Designing a minibinder against a mannose-1-phosphate guanyltransferase domain protein

The target is a mannose-1-phosphate guanyltransferase C-terminal domain-containing protein from seed plants: MDFWEQIKTPGMSLKCSGLYLAQFRYTSPDLLAGGDGTKSASIVGDVYVHPSAKVHPTAKIGPNVSISANVRIGAGVRLIGCIILDDVEVQENAVVINSIVGWKSSIGKWSRVQADGDYNAKLGITILGEAVIVEDEVVVVNSIVLPNKTLNVSVQDEIIL

We start from an 84-residue minibinder: GPKYNYEGLSEEEVVGLDLLQIISIFVGAFGISEILVDQLAKAVKKKFKSAKDRKIIIDTMLKNAPKYTSDEQIVINRLAEKLQ

Predicted starting complex, target first:
């Protein structure tokens, strides 16, 4: 399996995530979150949640979020403008903003994985490769992390090879 | 984009291919960026301080550059220059 091929597709569509999610509203509206608000997490704007994902009811998701298969989203999590690929765990009270989280990655409790979206001075996106572990309370800002890395200290504006 | 077999490659060759993939993602999403080139060069120089090792990375990138779009090749060549 080629990790880069999987990231390429989400990375190309992150800039156009509104069009991608709007296409789901037209072709498969039952796949967008927000159809049953009585036991679901708080959903803002366009969000896709794969049916196999487990999202804690106290999480707040959106806008422009795609959650893939077998993902687990913990209590108090906030997701904005991000793509969460298969088998990822986002642990309690973590925040993910303007980022792509690769397959089987783990985002620790109270951690932050974010980008500010301002490409003029920074990368404008954070990308975590396959099987990346962000330990509890670690902050990752505007960084690209290659697969199979463990981050136990915070990083900013770096590419971790 | 191009798909690669990583089996049997040195660490430097793998990095060279991974740099091409990162470039392709960012150019496709955001266009040509000097910020990306600068940050990739910084990361490579931090990890690979030997000019000999960086030459392997450069050669790997340039050998495979023709598989990429013209905009991607501009970024690849600028990165290769900064890694010397």
């Amino acid at each position: 399996m080629d990790f880069w091929e999987q990231i390429k597709t989400p990375g190309m569509s992150l800039k156009c995530s509104g069009l991608y999610l709007a296409q789901f509203r037209y072709t498969s509206p039952d796949l967008l979150a927000g159809g049953d608000g009585t036991k679901s997490a708080s959903i803002v704007g366009d969000v896709y949640v794969h049916p196999s994902a487990k999202v804690h009811p106290t999480a707040k998701i959106g806008p422009n979020v795609s959650i893939s298969a077998n993902v687990r989203i913990g209590a108090g999590v906030r997701l904005i403008g991000c793509i969460i690929l298969d088998d990822v765990e986002v642990q309690e009270n973590a925040v993910v903003i303007n980022s792509i989280v690769g397959w089987k990655s783990s985002i620790g409790k109270w951690s932050r994985v974010q980008a500010d979206g301002d490409y003029n001075a920074k990368l404008g996106i954070t990308i975590l490769g396959e099987a990346v572990i962000v330990e509890d309370e670690v902050v990752v800002v505007n960084s690209i992390v290659l697969p199979n890395k463990t981050l136990n200290v915070s990083v900013q504006d770096e590419i971790i090879l | 984009g191009p798909k690669y077999n990583y089996e049997g490659l040195s660490e430097e060759e793998v990095v060279g291919l991974d740099l091409l993939q990162i470039i392709s993602i960012f150019v496709g999403a955001f266009g040509i960026s000097e910020i990306l080139v600068d940050q990739l060069a910084k990361a490579v120089k931090k990890k690979f301080k030997s000019a000999k090792d960086r030459k392997i990375i450069i050669d790997t990138m340039l050998k495979n550059a023709p598989k990429y779009t013209s905009d991607e090749q501009i970024v690849i060549n600028r990165l290769a220059e900064k890694l010397q």

The site is largely hydrophobic. The binder's first helix begins against target W4, I7 and K8 and a patch that includes I125, I127, I144 and L146. Its second helix reaches target L123, I159 and L161. All structures and binding outcomes here are computed, and none has been checked by experiment.

1. Do P2A and I22K together help or harm binding? They harm it, the prediction says. In the first helix, I22 rests against target W4 and I144, whereas lysine lies by L146 and P147 in a shifted pose. Position 2, in a loop, loses only a glancing contact. A charge on this greasy surface is the likelier culprit, though neither mutation is tested alone. We keep the starting design.

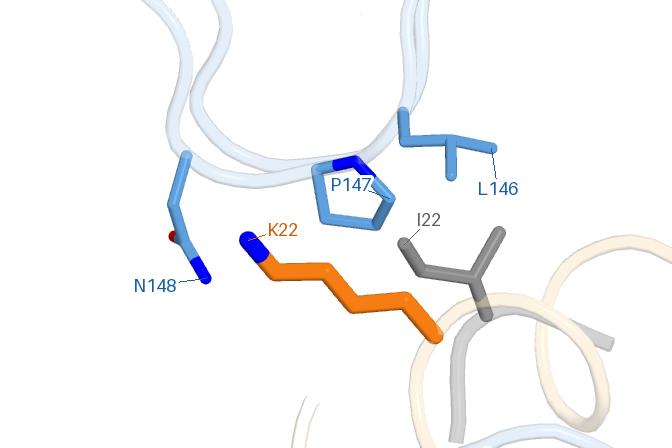
I22K beside target L146, P147 and N148, with the old side chain gray, the new one orange and target residues blue. In every panel, a dashed line is a polar contact in that particular model; the discussion ignores those that don't recur across predictions.

2. Is binding impaired by A29W with A43I? Yes, predicted binding is severely impaired. A29 in the first helix grazes target K15, and A43 in the second sits against target I159 and L161. The mutant cannot be placed reliably, so we can only suspect that one or both larger side chains lack room. Both alanines stay.

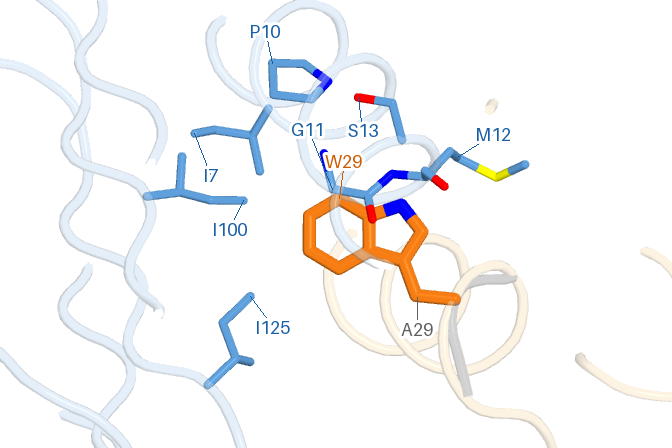
A29W laid onto the earlier pose, near target P10, G11, M12, I100 and I125.

3. With Q21Y, I22L and L36V, does the binder become less sticky? No, it is predicted to become far stickier. The binder repositions: Q21 had met target W4 and K8, but Y21 lies against W103, G129, E130 and P147. Binder L22 meets target I127 and I144, V36 in the second helix settles on target L123, and I25 gains target I100 and W103. Better hydrophobic coverage may explain the gain. This mutant becomes the best design so far.

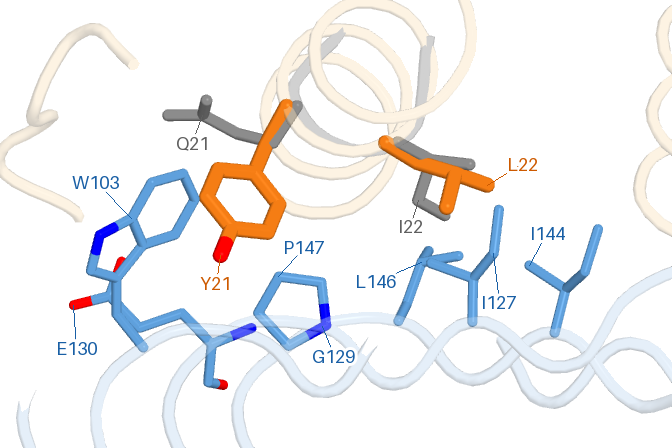
Q21Y and I22L in the new pose, among target W103, I127, E130, I144 and P147.

4. Do S33Y and R78I help or harm? They greatly harm predicted binding. Neither loop position 33 nor position 78 in the fourth helix holds a steady contact, before or after. Yet the pose moves, taking L22 off target I127 and F30 off target I100 and I125. The mutated residues' contacts do not explain why, and we discard both mutations.

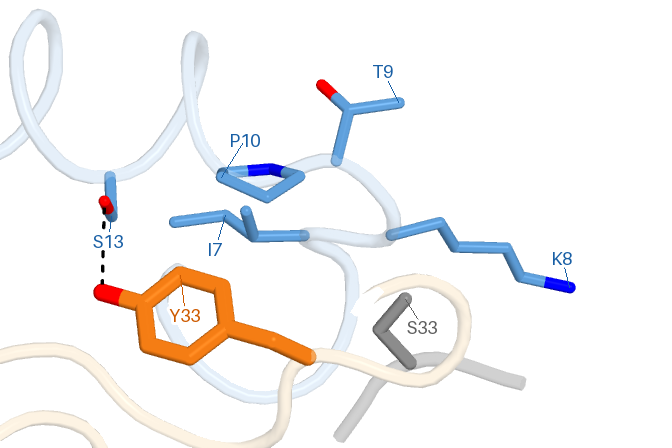
S33Y with target I7, K8, T9, P10 and S13.

5. Is binding impaired by E13Q and V36L? Not at all; modelled binding is enhanced. Position 13, in the first helix, sheds a negative charge but has no lasting target contact, and position 36 meets target L123 as either valine or leucine. Leucine's longer reach might fit better, but the contacts leave the cause open. Both mutations are carried forward.

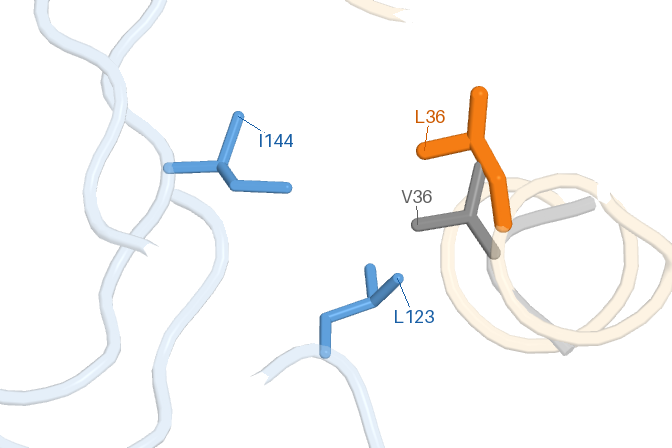
V36L in the new pose, beside target L123 and I144.

6. With F30N and K67Y, does the binder become less sticky? Yes, it is expected to be less sticky. F30 in the first helix covers target I100, Y119 and I125, while the small, polar asparagine only brushes I125. Position 67 in the third helix stays at the fringe, so losing the ring's nonpolar surface is the likelier cause. Neither mutation is kept.

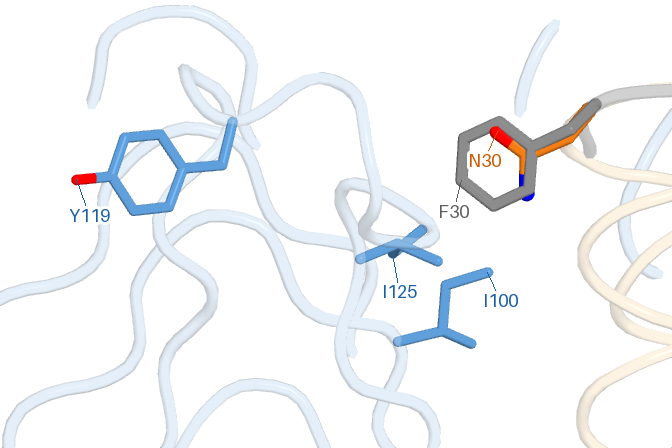
F30N with target I100, Y119 and I125.

7. Do S24Q, Q39F and E72N help or harm? They do great harm to computed binding. S24 touches target P10 and hydrogen-bonds to the G11 backbone, and glutamine does neither. Position 72 loses its faint contacts, and although F39 adds target I159 to L123, the binder shifts and loses contacts with target T9 and M12. Perhaps the short serine suits that close approach. The best design so far stands.

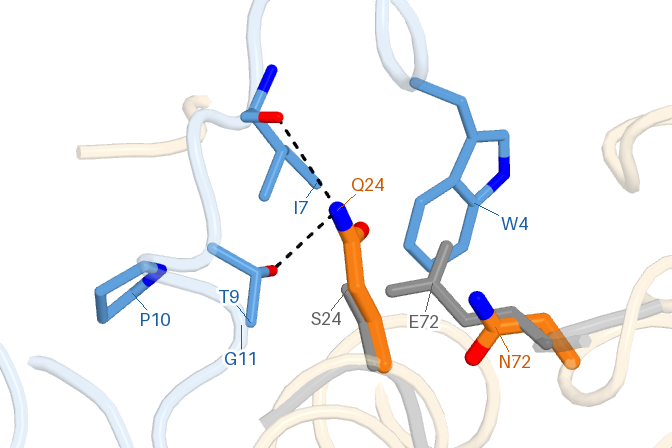
S24Q and E72N near target W4, I7, T9, P10 and G11.

8. Is binding impaired by F30I with Y68H? Yes, heavily so in the prediction. Position 30 exchanges target I100, Y119 and I125 for I127, loop residue 68 lets go of target T9, and the altered pose takes D18 off target L146 and P147. Isoleucine is hydrophobic too, so the ring's size and shape may matter, although Y68H could share the blame. We drop both.

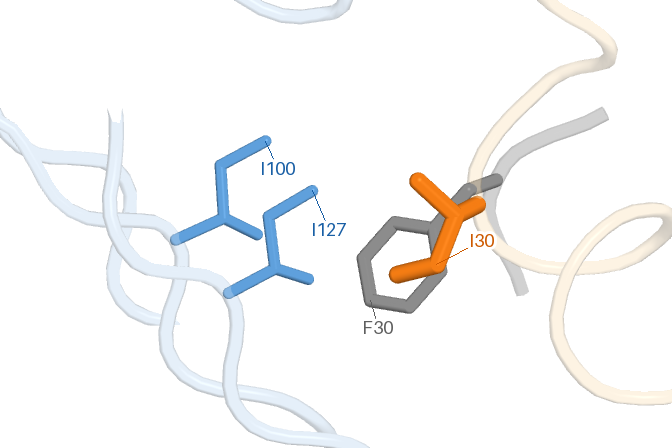
F30I in the new pose, with target I100 and I127.

9. With Y21L, I25H and F26I, does the binder become less sticky? Yes, it is predicted to be far less sticky. L21 retains only target P147 from tyrosine's broad footprint, and I26 loses target L123. As the pose shifts, H25 hydrogen-bonds to the target's W103 backbone but gives up I100 and I127. That bond probably cannot repay the lost hydrophobic packing. None of these mutations survives.

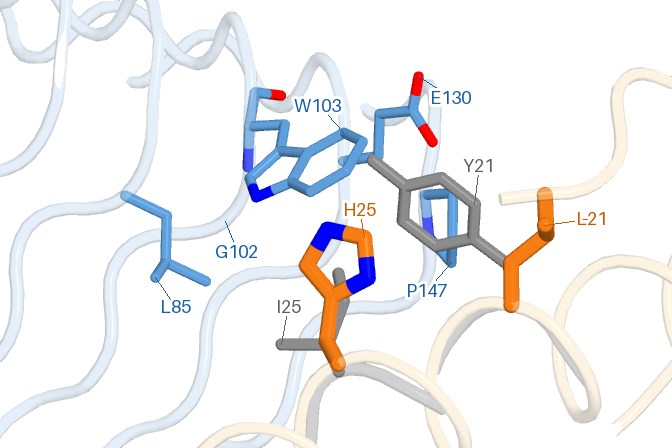
I25H and Y21L in the new pose, with target L85, G102, W103, E130 and P147.

10. Do L22I and Q39E help or harm? They help predicted binding. I22 keeps target I144 and L146 while releasing I127, and E39 leans on target L123 as glutamine did. No new salt bridge appears, and the contacts offer no clear reason for the gain. Both mutations join the best design so far.

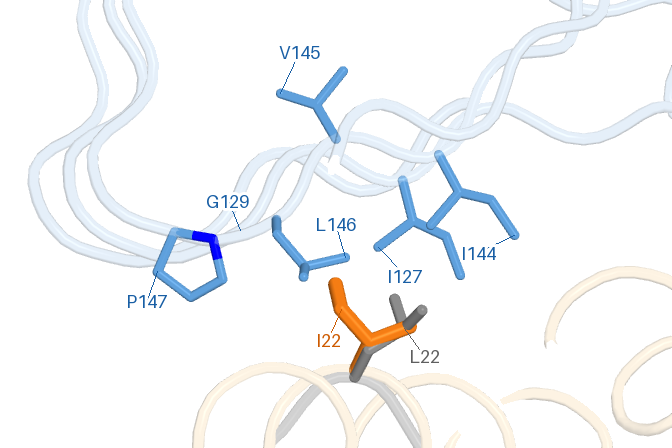
L22I among target I127, I144, L146 and P147.

11. Is binding impaired by P2D and G28S? No, modelled binding is preserved. G28 only skims the target, whereas S28 forms hydrogen bonds with target G11 and Y20. Meanwhile position 2 leaves target P10, and binder S24 and E72 lose their hydrogen bonds to target T9. Gains and losses may cancel, and the mutant is not adopted.

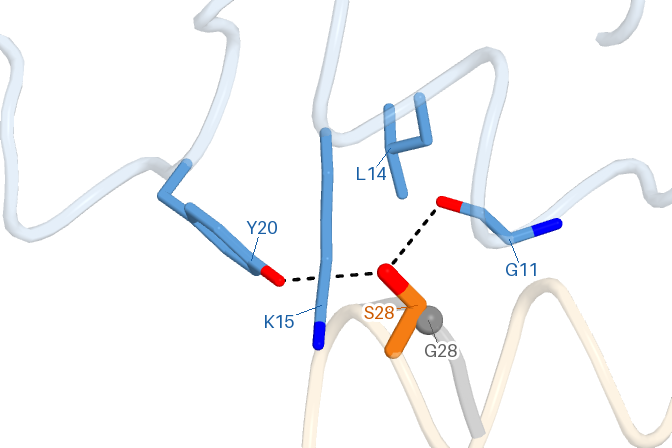
G28S with target G11, L14, K15 and Y20.

12. With Y21Q and F26Y, does the binder become less sticky? No, it is expected to be stickier. Q21 covers less of the target but keeps W103, P147 and the hydrogen bond to the E130 backbone, adding another to the E130 side chain. Y26 lies on target L123, I125 and I127, as phenylalanine did. The added bond is a plausible reason, though not an isolated one. We keep both mutations.

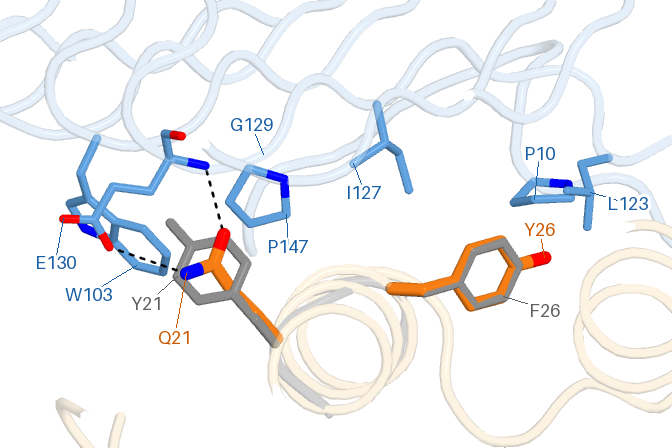
Y21Q and F26Y in the new pose, with target W103, L123, I127, E130 and P147.

13. Do V15I and I35F help or harm? Neither, really, in the prediction. In the first helix, position 15 goes from grazing target L146 to resting on L161. In the second, F35 adds target K122 to L123. These extra contacts bring no evident benefit, so the best design so far is unchanged.

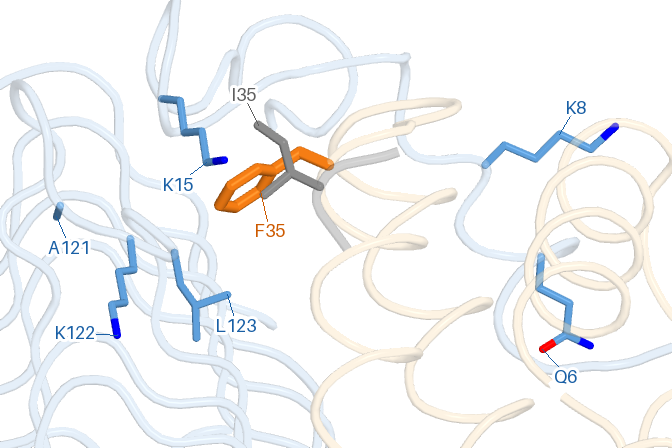
I35F with target A121, K122 and L123.

14. Is binding impaired by Y26H with L36F? No, computed binding holds about level. H26 keeps target I127 but loses L123 and I125, while position 36 moves from target L123 to I144. The larger residue at 36 may compensate for the smaller, more polar ring at 26. We take neither forward.

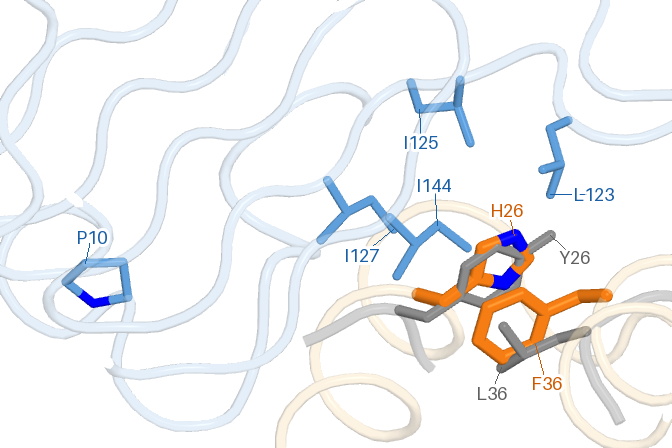
Y26H and L36F among target L123, I125, I127 and I144.

15. With Y26I and I35M, does the binder become less sticky? No, it is predicted to be about equally sticky. I26 holds only target I127, and binder positions 35 and 36 both leave target L123, while Q21 and I22 gain packing against target E130 and P147, respectively. Isoleucine is tolerated here, which suggests that mutant 9 suffers mainly from its other mutations. This pair is also set aside.

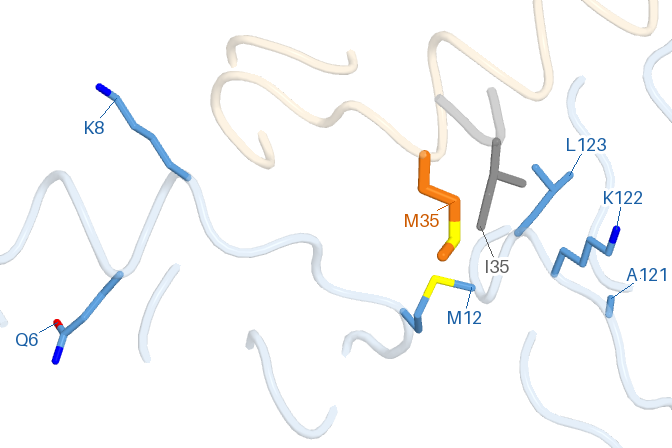
I35M with target A121, K122 and L123.

The best design overall is mutant 12: GPKYNYEGLSEEQVVGLDLLQIISIYVGAFGISEILVDELAKAVKKKFKSAKDRKIIIDTMLKNAPKYTSDEQIVINRLAEKLQ

Its interface is modelled with confidence, and its predicted binding is far better than at the start. Yet it differs only by E13Q, F26Y and Q39E. Every mutation from mutant 3 has been reversed, while the first helix remains against target W103 and P147.

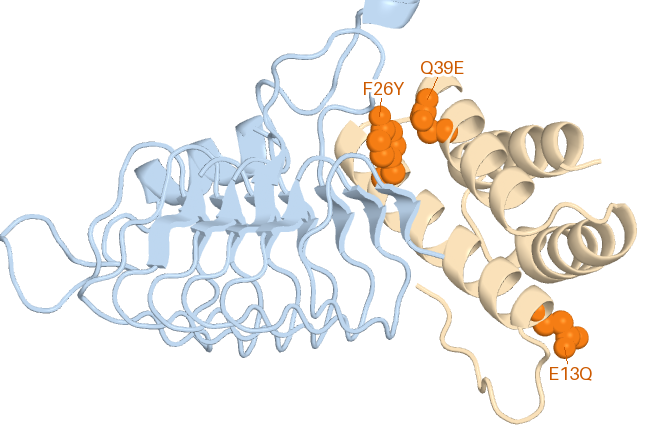
The final complex, with the target pale blue, the binder pale orange and the side chains changed by E13Q, F26Y and Q39E as orange spheres.

So what does this target want? The predictions favor a first helix with a broad hydrophobic face: aliphatic residues at 22 and 25 against target I144, L146, I100, W103 and I127, and phenylalanine at 30 against target L14 and I125. Position 21 does well with glutamine or tyrosine, which both lie on target W103 and hydrogen-bond to the E130 backbone. Position 26 carries tyrosine over target L123, I125 and I127, but accepts histidine or isoleucine in the combinations tried. In the second helix, nonpolar residues at 35 and 36 meet target L123 with some latitude, while L40, A43, V44 and K47 cover target I159 and L161.

The predictions disfavor mutants with lysine at 22, asparagine or isoleucine at 30, glutamine at 24, leucine at 21 alongside histidine at 25, or added bulk at 29 and 43. Each warning comes from combined mutations, and even changes away from the interface can disturb the modelled pose.